# Mutating a minibinder against 16S rRNA aminocarboxypropyltransferase

The target is 16S rRNA aminocarboxypropyltransferase.

Target sequence: MADSITYDVPLHIIHLDQDDPKKCTARKLARRGLAILHENMRRPPRRGFLLDPASGVILGPDDLPLIERGQALVALDCSWKQLDSSLEGVKSRSPRLQGRTLPLVLAANPVSWGKPGRLSTVEALATCLMLLSREEQARRILSPFAWGEQFLTLNAEPLAAYAAATDRAELVEIQWEFFDKP

Starting binder: MIERLVALIIKFFKRFNVGNPSYFKRRIMREKYAEVLRQQVKDFASSEEEVRLVDALSDEEFLELIQRLRKR

Backbone model:
């Protein structure tokens, strides 16, 4: 009975670009109650996983125990040029956040369609949720976007394989079944 | 007929940005990419003749054309 109950993962988006609210997917999610929007870096979650392309630790099923204890997923929604400094700011405010890099999938958003690793914030969070056996929540956060189902269709095979990985080392190697190794 | 197909794809790329299919050589990803993108190009097409031209290509012929005509 208890094993069949899956609670939502707390999703936090730190949105630092105040100048373009029309393009902000984070506000769309927050208005629908699908994520918690932070307009600044003052109070990031104290514990959880911060999406960080430079972290060197791949997100995967090994993270599930902490997710099941209620730890959050945290994404930065800022310009590419501001990303490094903003990541450092969040880490200094919440040093117990654990950095995580995502495995390769293809973007389906119209700006970056078909590009490996060029994910919108909602695609990045949905990837995390798929890797952590939260498929229903992933579909819910993608549902406000016309391309959201396409993201899951395009990436169905790699996402399923990543979610089945037994450890991080295996997950890293699974990527090369779908994408060329750098 | 090739000229009409090329014109369709160029017109498509004026509206849509797509990744470079040469970034991934694995057959399963190339087939899925081709399947999804081919449908997008067909949905964009304005005539049944254009749809038939897209459908006549193999997946690899289609991806080669996409790669040649896309912007970096």
């Amino acid at each position: 009975m208890a094993d069949s109950i899956t609670y939502d993962v707390p999703l936090h988006i730190i949105h630092l670009d105040q100048d373009d609210p029309k393009k902000c997917t984070a506000r769309k999610l927050a208005r629908r109650g699908l994520a918690i929007l932070h307009e600044n870096m003052r109070r990031p979650p104290r514990r959880g996983f911060l999406l960080d392309p430079a972290s060197g630790v791949i997100l995967g099923p090994d993270d599930l125990p902490l997710i099941e204890r209620g730890q959050a997923l945290v994404a930065l929604d800022c310009s590419w040029k501001q990303l490094d400094s903003s990541l450092e700011g969040v880490k200094s405010r919440s040093p117990r956040l654990q950095g995580r890099t995502l495995p390769l999938v293809l973007a389906a958003n119209p700006v970056s369609w078909g590009k490996p690793g060029r994910l919108s914030t909602v695609e990045a969070l949905a990837t995390c949720l798929m890797l952590l056996s939260r498929e229903e929540q992933a579909r819910r956060i993608l549902s406000p976007f016309a391309w959201g189902e396409q993201f899951l269709t395009l990436n169905a095979e790699p996402l399923a394989a990543y979610a089945a990985a037994t450890d991080r080392a295996e997950l890293v190697e699974i990527q090369w079944e779908f994408f060329d190794k750098p | 007929m090739i000229e009409r197909l090329v014109a369709l794809i160029i017109k498509f790329f004026k509206r849509f940005n797509v990744g470079n299919p040469s970034y991934f050589k694995r057959r399963i990803m190339r087939e899925k990419y081709a399947e999804v993108l081919r449908q997008q190009v067909k949905d964009f097409a304005s005539s049944e003749e254009e749809v038939r031209l897209v459908d006549a290509l193999s997946d690899e012929e289609f991806l080669e054309l996409i790669q040649r005509l896309r912007k970096r």

All structures and binding effects here are computed estimates that only experiments could confirm.

## Helix 2 beside the target's Trp113

Trial 1. Is it correct to say that the L37F variant outperforms the starting binder?

Result: No, it is predicted to bind far worse. The binder's Leu37, in helix 2, rests against the target's Trp113. With phenylalanine there, the complex cannot be modelled reliably, perhaps because the rigid ring does not fit. The starting binder remains the parent, the best design so far.

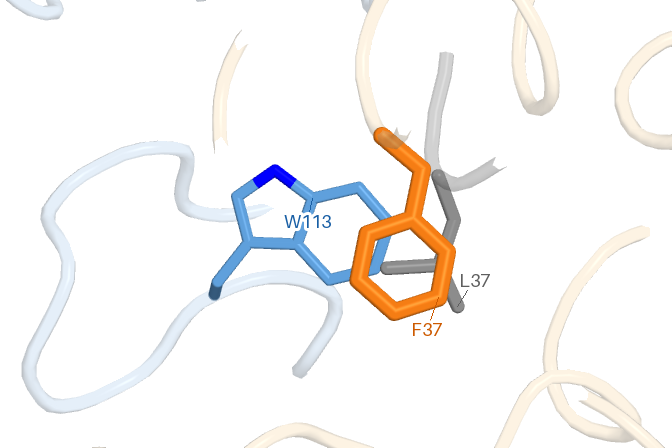
L37F beside the target's Trp113, with the old side chain in gray, the new one in orange and target residues in blue. Dashes in these pictures mark polar contacts in a single prediction; a bond that most other predictions lack is treated as absent in the text.

Trial 2. Suppose someone swapped in L37R. Would that be an upgrade?

Result: No, it is a large predicted downgrade, again without a dependable binding mode. Arginine brings length and charge where leucine offered the target's Trp113 a nonpolar surface. Both trials suggest a preference for a compact hydrophobic side chain, and Leu37 stays.

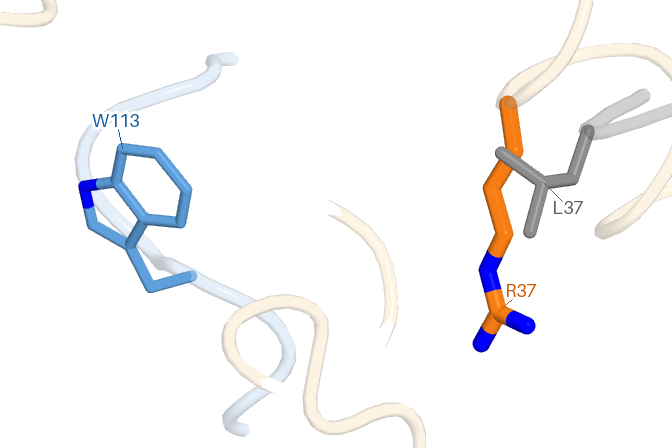
L37R beside the target's Trp113.

## The binder's loop and the start of helix 2

Trial 3. Does the pair Y23A and M29Y affect binding?

Result: It seems to: predicted binding weakens greatly. In the parent, the loop residue Tyr23 lies against the target's Pro116, while Met29 in helix 2 nestles among the target's Leu106, Pro158, Phe178 and Phe179. The double mutant has no convincing placement, and this trial alone cannot divide the blame. Neither mutation is kept.

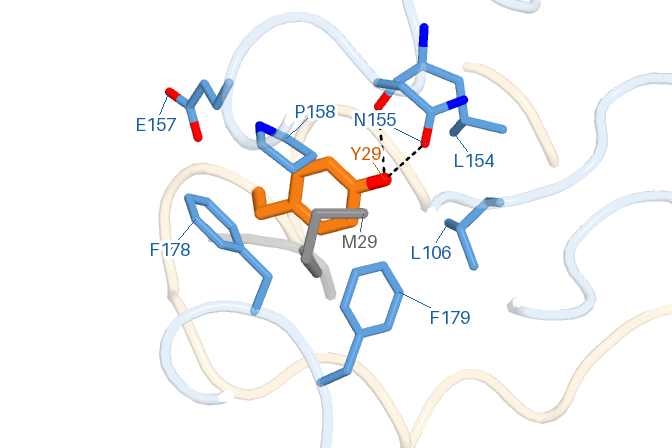
M29Y among the target's Leu106, Pro158, Phe178, Phe179 and nearby residues.

Trial 4. Is it true that F16Y would leave binding unaffected?

Result: No, binding is predicted to rise. The binder's Phe16, in the loop, has no consistent contact with the target, whereas Tyr16 leans on the target's Pro110 and Trp113. Its neighbor Asn17 gains backbone hydrogen bonds to those two residues and touches the target's Val111. The more polar ring may help this stretch settle against the target's loop. This variant becomes the parent.

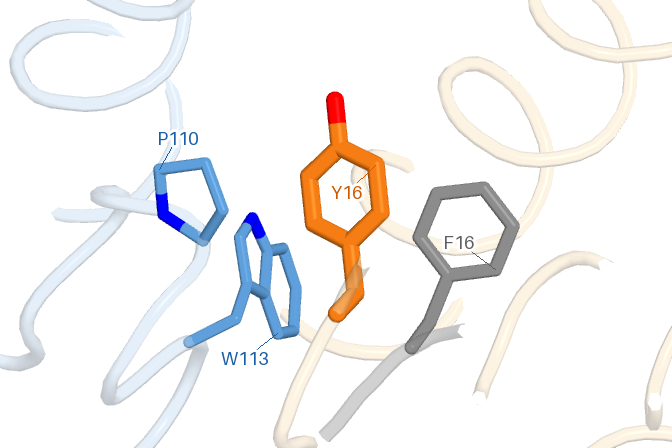
F16Y with the target's Pro110 and Trp113.

Trial 5. Does M29Y on its own outperform the parent?

Result: No, it underperforms badly in the prediction, which finds no reliable arrangement of the two proteins. The target's Leu106, Pro158, Phe178 and Phe179 give the binder's Met29 nonpolar surroundings, where a tyrosine hydroxyl may lack room or a hydrogen-bond partner. M29Y could therefore account for trial 3, leaving the effect of Y23A unknown.

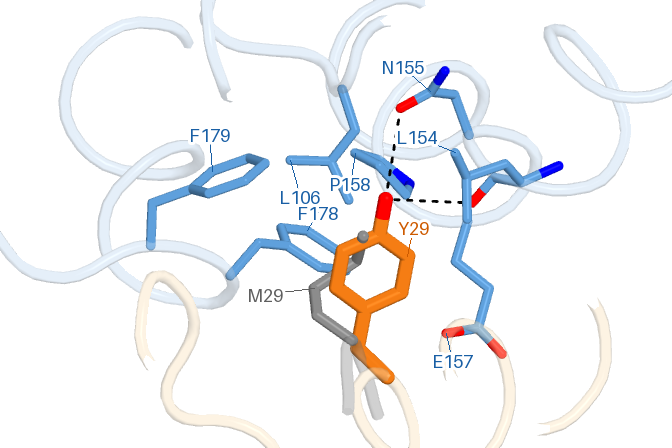
M29Y with target residues including Leu106, Pro158, Phe178 and Phe179.

Trial 6. Would swapping in M29L be an upgrade?

Result: No, it is a predicted downgrade. Leucine reaches the same four target residues as methionine, and the binder's Tyr33 picks up the target's Leu154. However, the binder's Arg26 loses its hydrogen bond to the target's Trp176 backbone, and its Ile28 leaves the target's Phe178. A shorter, branched side chain may seat this region differently, so hydrophobicity alone seems insufficient. The parent stands.

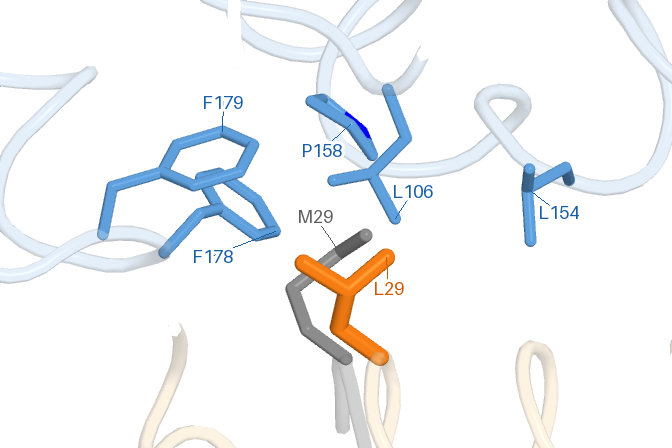
M29L among the target's Leu106, Leu154, Pro158, Phe178 and Phe179.

Trial 7. Do M29G and Q40L together affect binding?

Result: They seem to: modelled binding weakens. Glycine gives up all of Met29's packing. Further along helix 2, Leu40 touches the target's Trp113 but cannot make Gln40's hydrogen bond to the target's Gln150. The binder's Lys32 and Tyr33 also lose contact with the target's Leu154 and Gly114, respectively. Either mutation could contribute, and both are dropped.

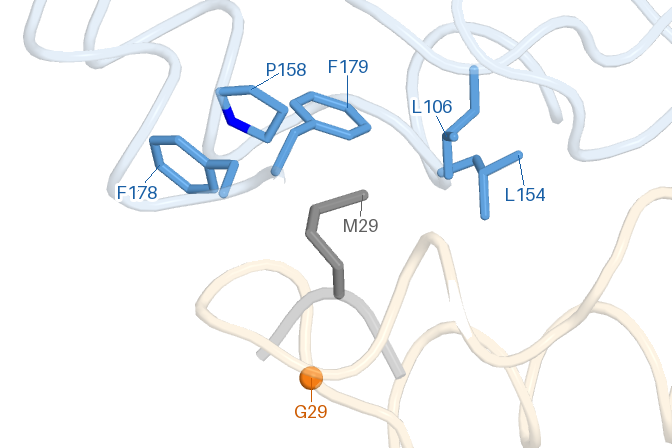
M29G with the target's Leu106, Leu154, Pro158, Phe178 and Phe179.

Trial 8. Is it true that I28V would make no difference?

Result: No, binding is expected to drop. The binder's Ile28, in helix 2, touches the target's Glu157 and Phe178, but the shorter valine reaches only Glu157. The salt bridge from the binder's Lys32 to Glu157 also disappears, as does Arg26's hydrogen bond to the target's Trp176. Valine apparently sacrifices packing and offers nothing in return, so it is not kept.

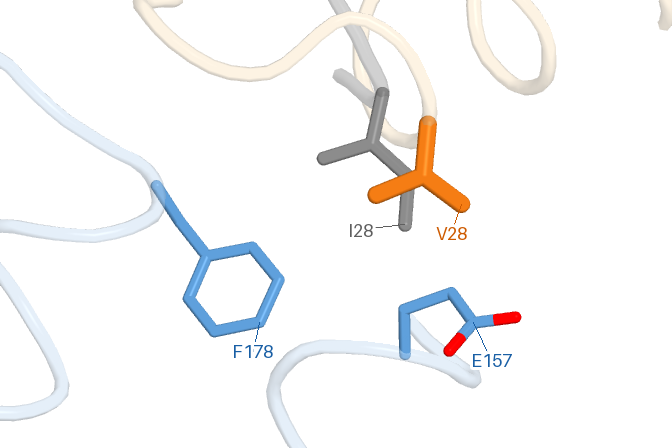
I28V beside the target's Glu157 and Phe178.

Trial 9. Is it correct to say that I28S with M29F outperforms the parent?

Result: Yes, the pair is predicted to bind better. Ser28 replaces isoleucine's packing with a hydrogen bond to the target's Glu157, a natural partner for a hydroxyl. Phe29 keeps methionine's four nonpolar neighbors, without tyrosine's polar tip, and its backbone also bonds to Glu157.

The binder's loop gains hydrogen bonds to the target's backbone, from Tyr23 to Asp180 and from Lys25 to Trp176 and Phe178, while Tyr16 and Asn17 lose contacts around the target's Pro110. Neither mutation is tested alone, so the credit belongs to the pair. Both enter the new parent.

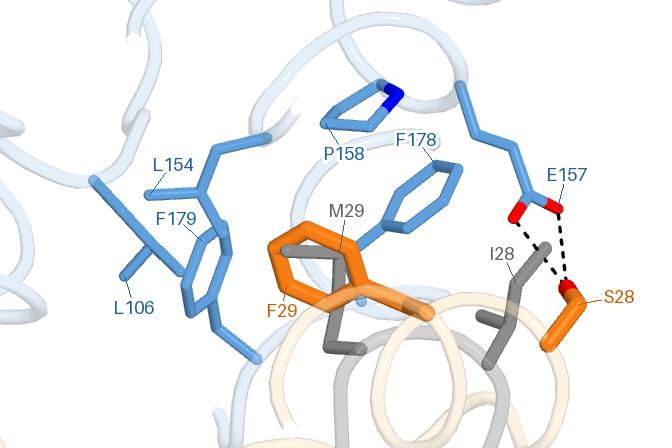
I28S and M29F with target residues including Leu106, Glu157, Pro158, Phe178 and Phe179.

Trial 10. Suppose someone swapped in R26S. Would binding be better for it?

Result: No, this is a large predicted downgrade. In the parent's loop, Arg26 forms salt bridges with the target's Glu157 and Glu177, makes a backbone hydrogen bond with Glu177 and lies against Glu177 and Phe178. Serine retains only the Phe178 contact, and the adjacent Lys25 loses its hold on the target's Trp176 and Phe179 and its packing against Phe178. These acidic residues appear to call for a long, positive side chain, and Arg26 stays.

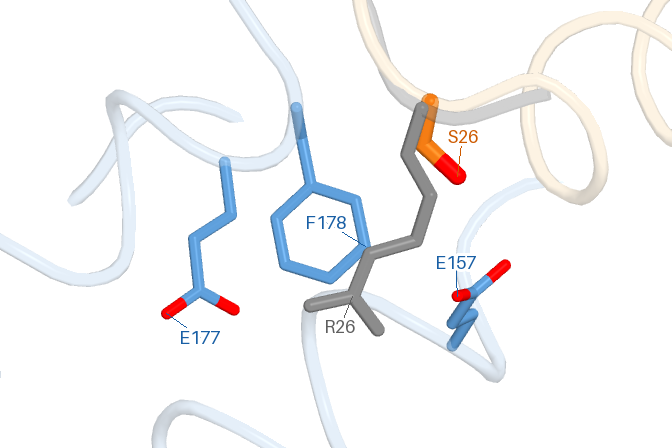
R26S with the target's Glu157, Glu177 and Phe178.

## Around the target's Trp113 loop

Trial 11. Does combining V18I and Y33K affect binding?

Result: It seems to: predicted binding falls sharply, and no trustworthy complex emerges. The parent's Val18, in the loop, touches the target's Trp113, while Tyr33 in helix 2 spans the target's Leu106, Trp113, Gly114 and Leu154. Putting a charge on this largely nonpolar patch is a plausible cause, but the bulkier Ile18 cannot be ruled out. Both mutations are discarded.

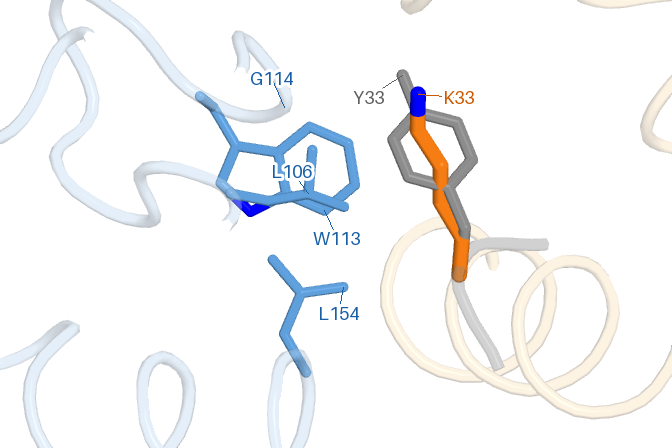
Y33K with the target's Leu106, Trp113, Gly114 and Leu154.

Trial 12. Is it true that Y33F would leave binding unaffected?

Result: Yes, predicted binding is essentially unchanged. Phenylalanine covers the same four target residues as tyrosine, suggesting that the ring matters more than the hydroxyl. Elsewhere, the binder's Tyr16 and Asn17 regain contacts, while Phe29 loses its hydrogen bond to the target's Glu157. With no clear gain, the parent keeps Tyr33.

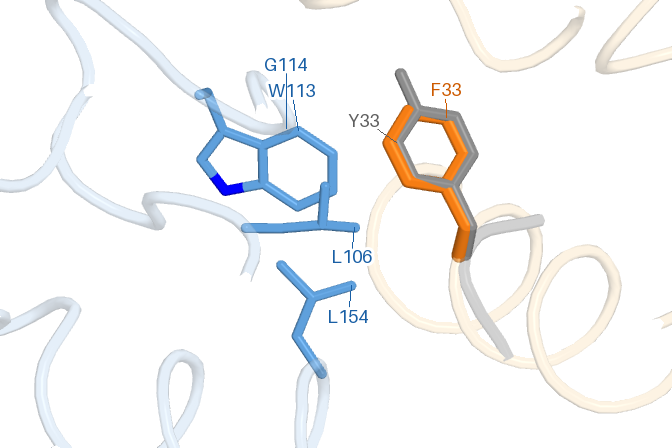
Y33F with the target's Leu106, Trp113, Gly114 and Leu154.

Trial 13. Does the N17W variant outperform the parent?

Result: No, it is predicted to fall far short. In this parent, the loop residue Asn17 only grazes the target's Pro110, Trp113 and Lys115. Tryptophan settles against Lys115, but the binder's Lys25 loses its packing with the target's Phe178, Phe179 and Asp180. The large ring may displace the loop at a cost further along it. Asn17 is retained.

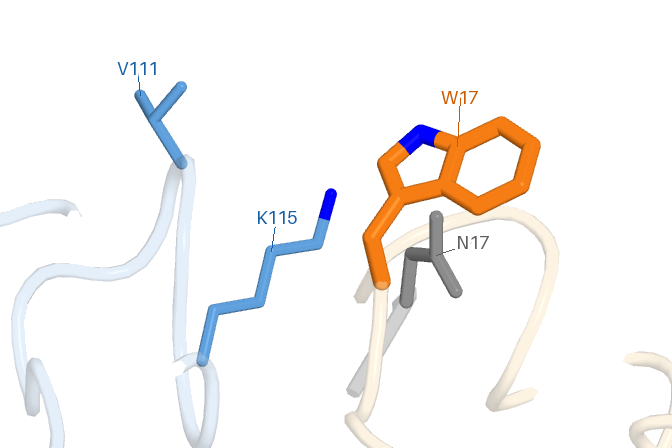
N17W near the target's Val111 and Lys115.

## Beside the target's Glu157 and Leu106

Trial 14. Would swapping in S28L be an upgrade?

Result: No, the prediction is a large downgrade. Leucine cannot reproduce Ser28's hydrogen bond to the target's Glu157 and hardly meets that residue. The binder's Phe29 loses its own bond to Glu157, and Lys25 and Lys32 lose packing against the target's Phe178 and Leu154, respectively. Gains around the target's Pro110, Lys115 and Pro116 do not compensate. Alongside Phe29, a small hydrogen-bond donor seems to suit position 28, so serine stays.

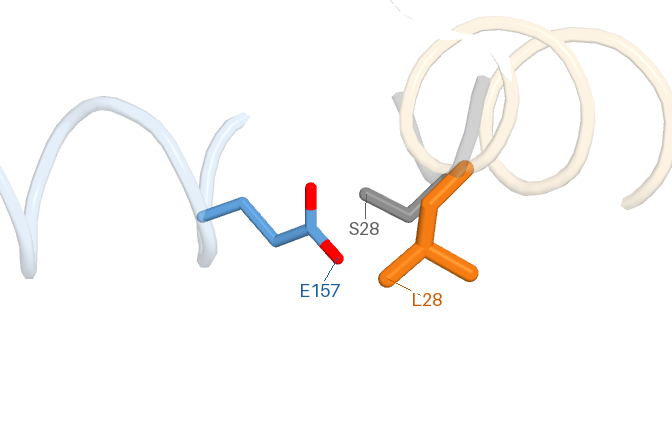
S28L beside the target's Glu157.

Trial 15. Does F24V affect how the binder binds?

Result: It seems to: predicted binding improves. The loop residue Phe24 touches the target's Leu106 and Phe179, whereas valine keeps only Leu106. The binder's Tyr16 and Asn17 regain contacts at the target's Pro110 and Trp113, while Tyr23, Tyr33 and Gln40 each lose one.

A smaller side chain may let the loop settle more easily, but the contacts do not fully explain the gain, since similar ones return with the neutral Y33F. This variant becomes the parent.

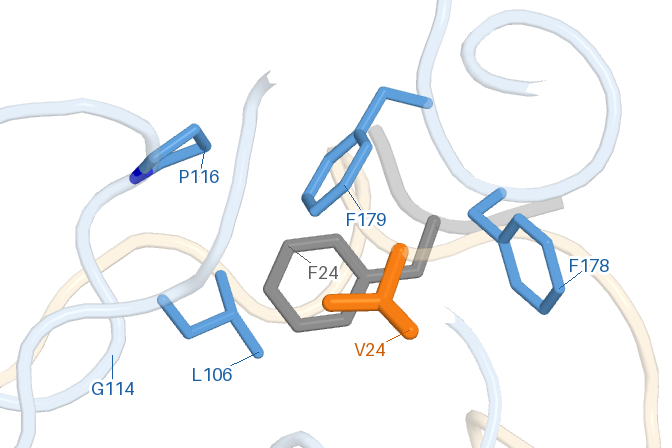
F24V with the target's Leu106, Gly114, Pro116, Phe178 and Phe179.

## The interface as a whole

The best design carries F16Y, F24V, I28S and M29F. It is predicted to bind far better than the starting binder, with a confidently modelled interface.

Final binder: MIERLVALIIKFFKRYNVGNPSYVKRRSFREKYAEVLRQQVKDFASSEEEVRLVDALSDEEFLELIQRLRKR

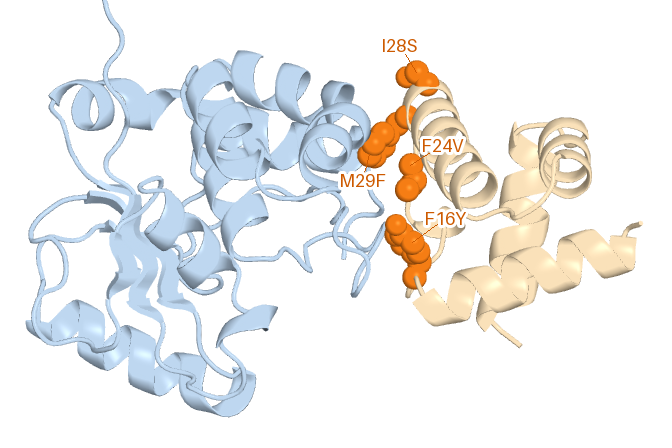
The final complex, with the target in pale blue, the binder in pale orange and the side chains that differ from the start as orange spheres.

The predictions favor a binder that covers two nonpolar regions of the target. Around the target's Trp113, they favor tyrosine at binder position 16, an aromatic ring at 33 and leucine at 37. The binder's Val18 and Val36 add packing there, and Asn17 and Gly19 supply backbone hydrogen bonds. Among the target's Leu106, Pro158, Phe178 and Phe179, they favor phenylalanine at 29, paired with serine at 28, and the smaller valine over phenylalanine at 24.

Polar contacts complete the modelled interface. The target's Glu157 and Glu177 favor a long, positive side chain at binder position 26, and Glu157 accepts a hydrogen bond from Ser28. The binder's Lys25 bonds to the target's backbone at Trp176 and Phe178, and Gln40 pairs with the target's Gln150.

The predictions argue against phenylalanine or arginine at binder position 37, tryptophan at 17, serine at 26, valine or leucine at 28, and tyrosine or leucine at 29. Glycine at 29 and lysine at 33 also look unfavorable, though each is tested only alongside another mutation.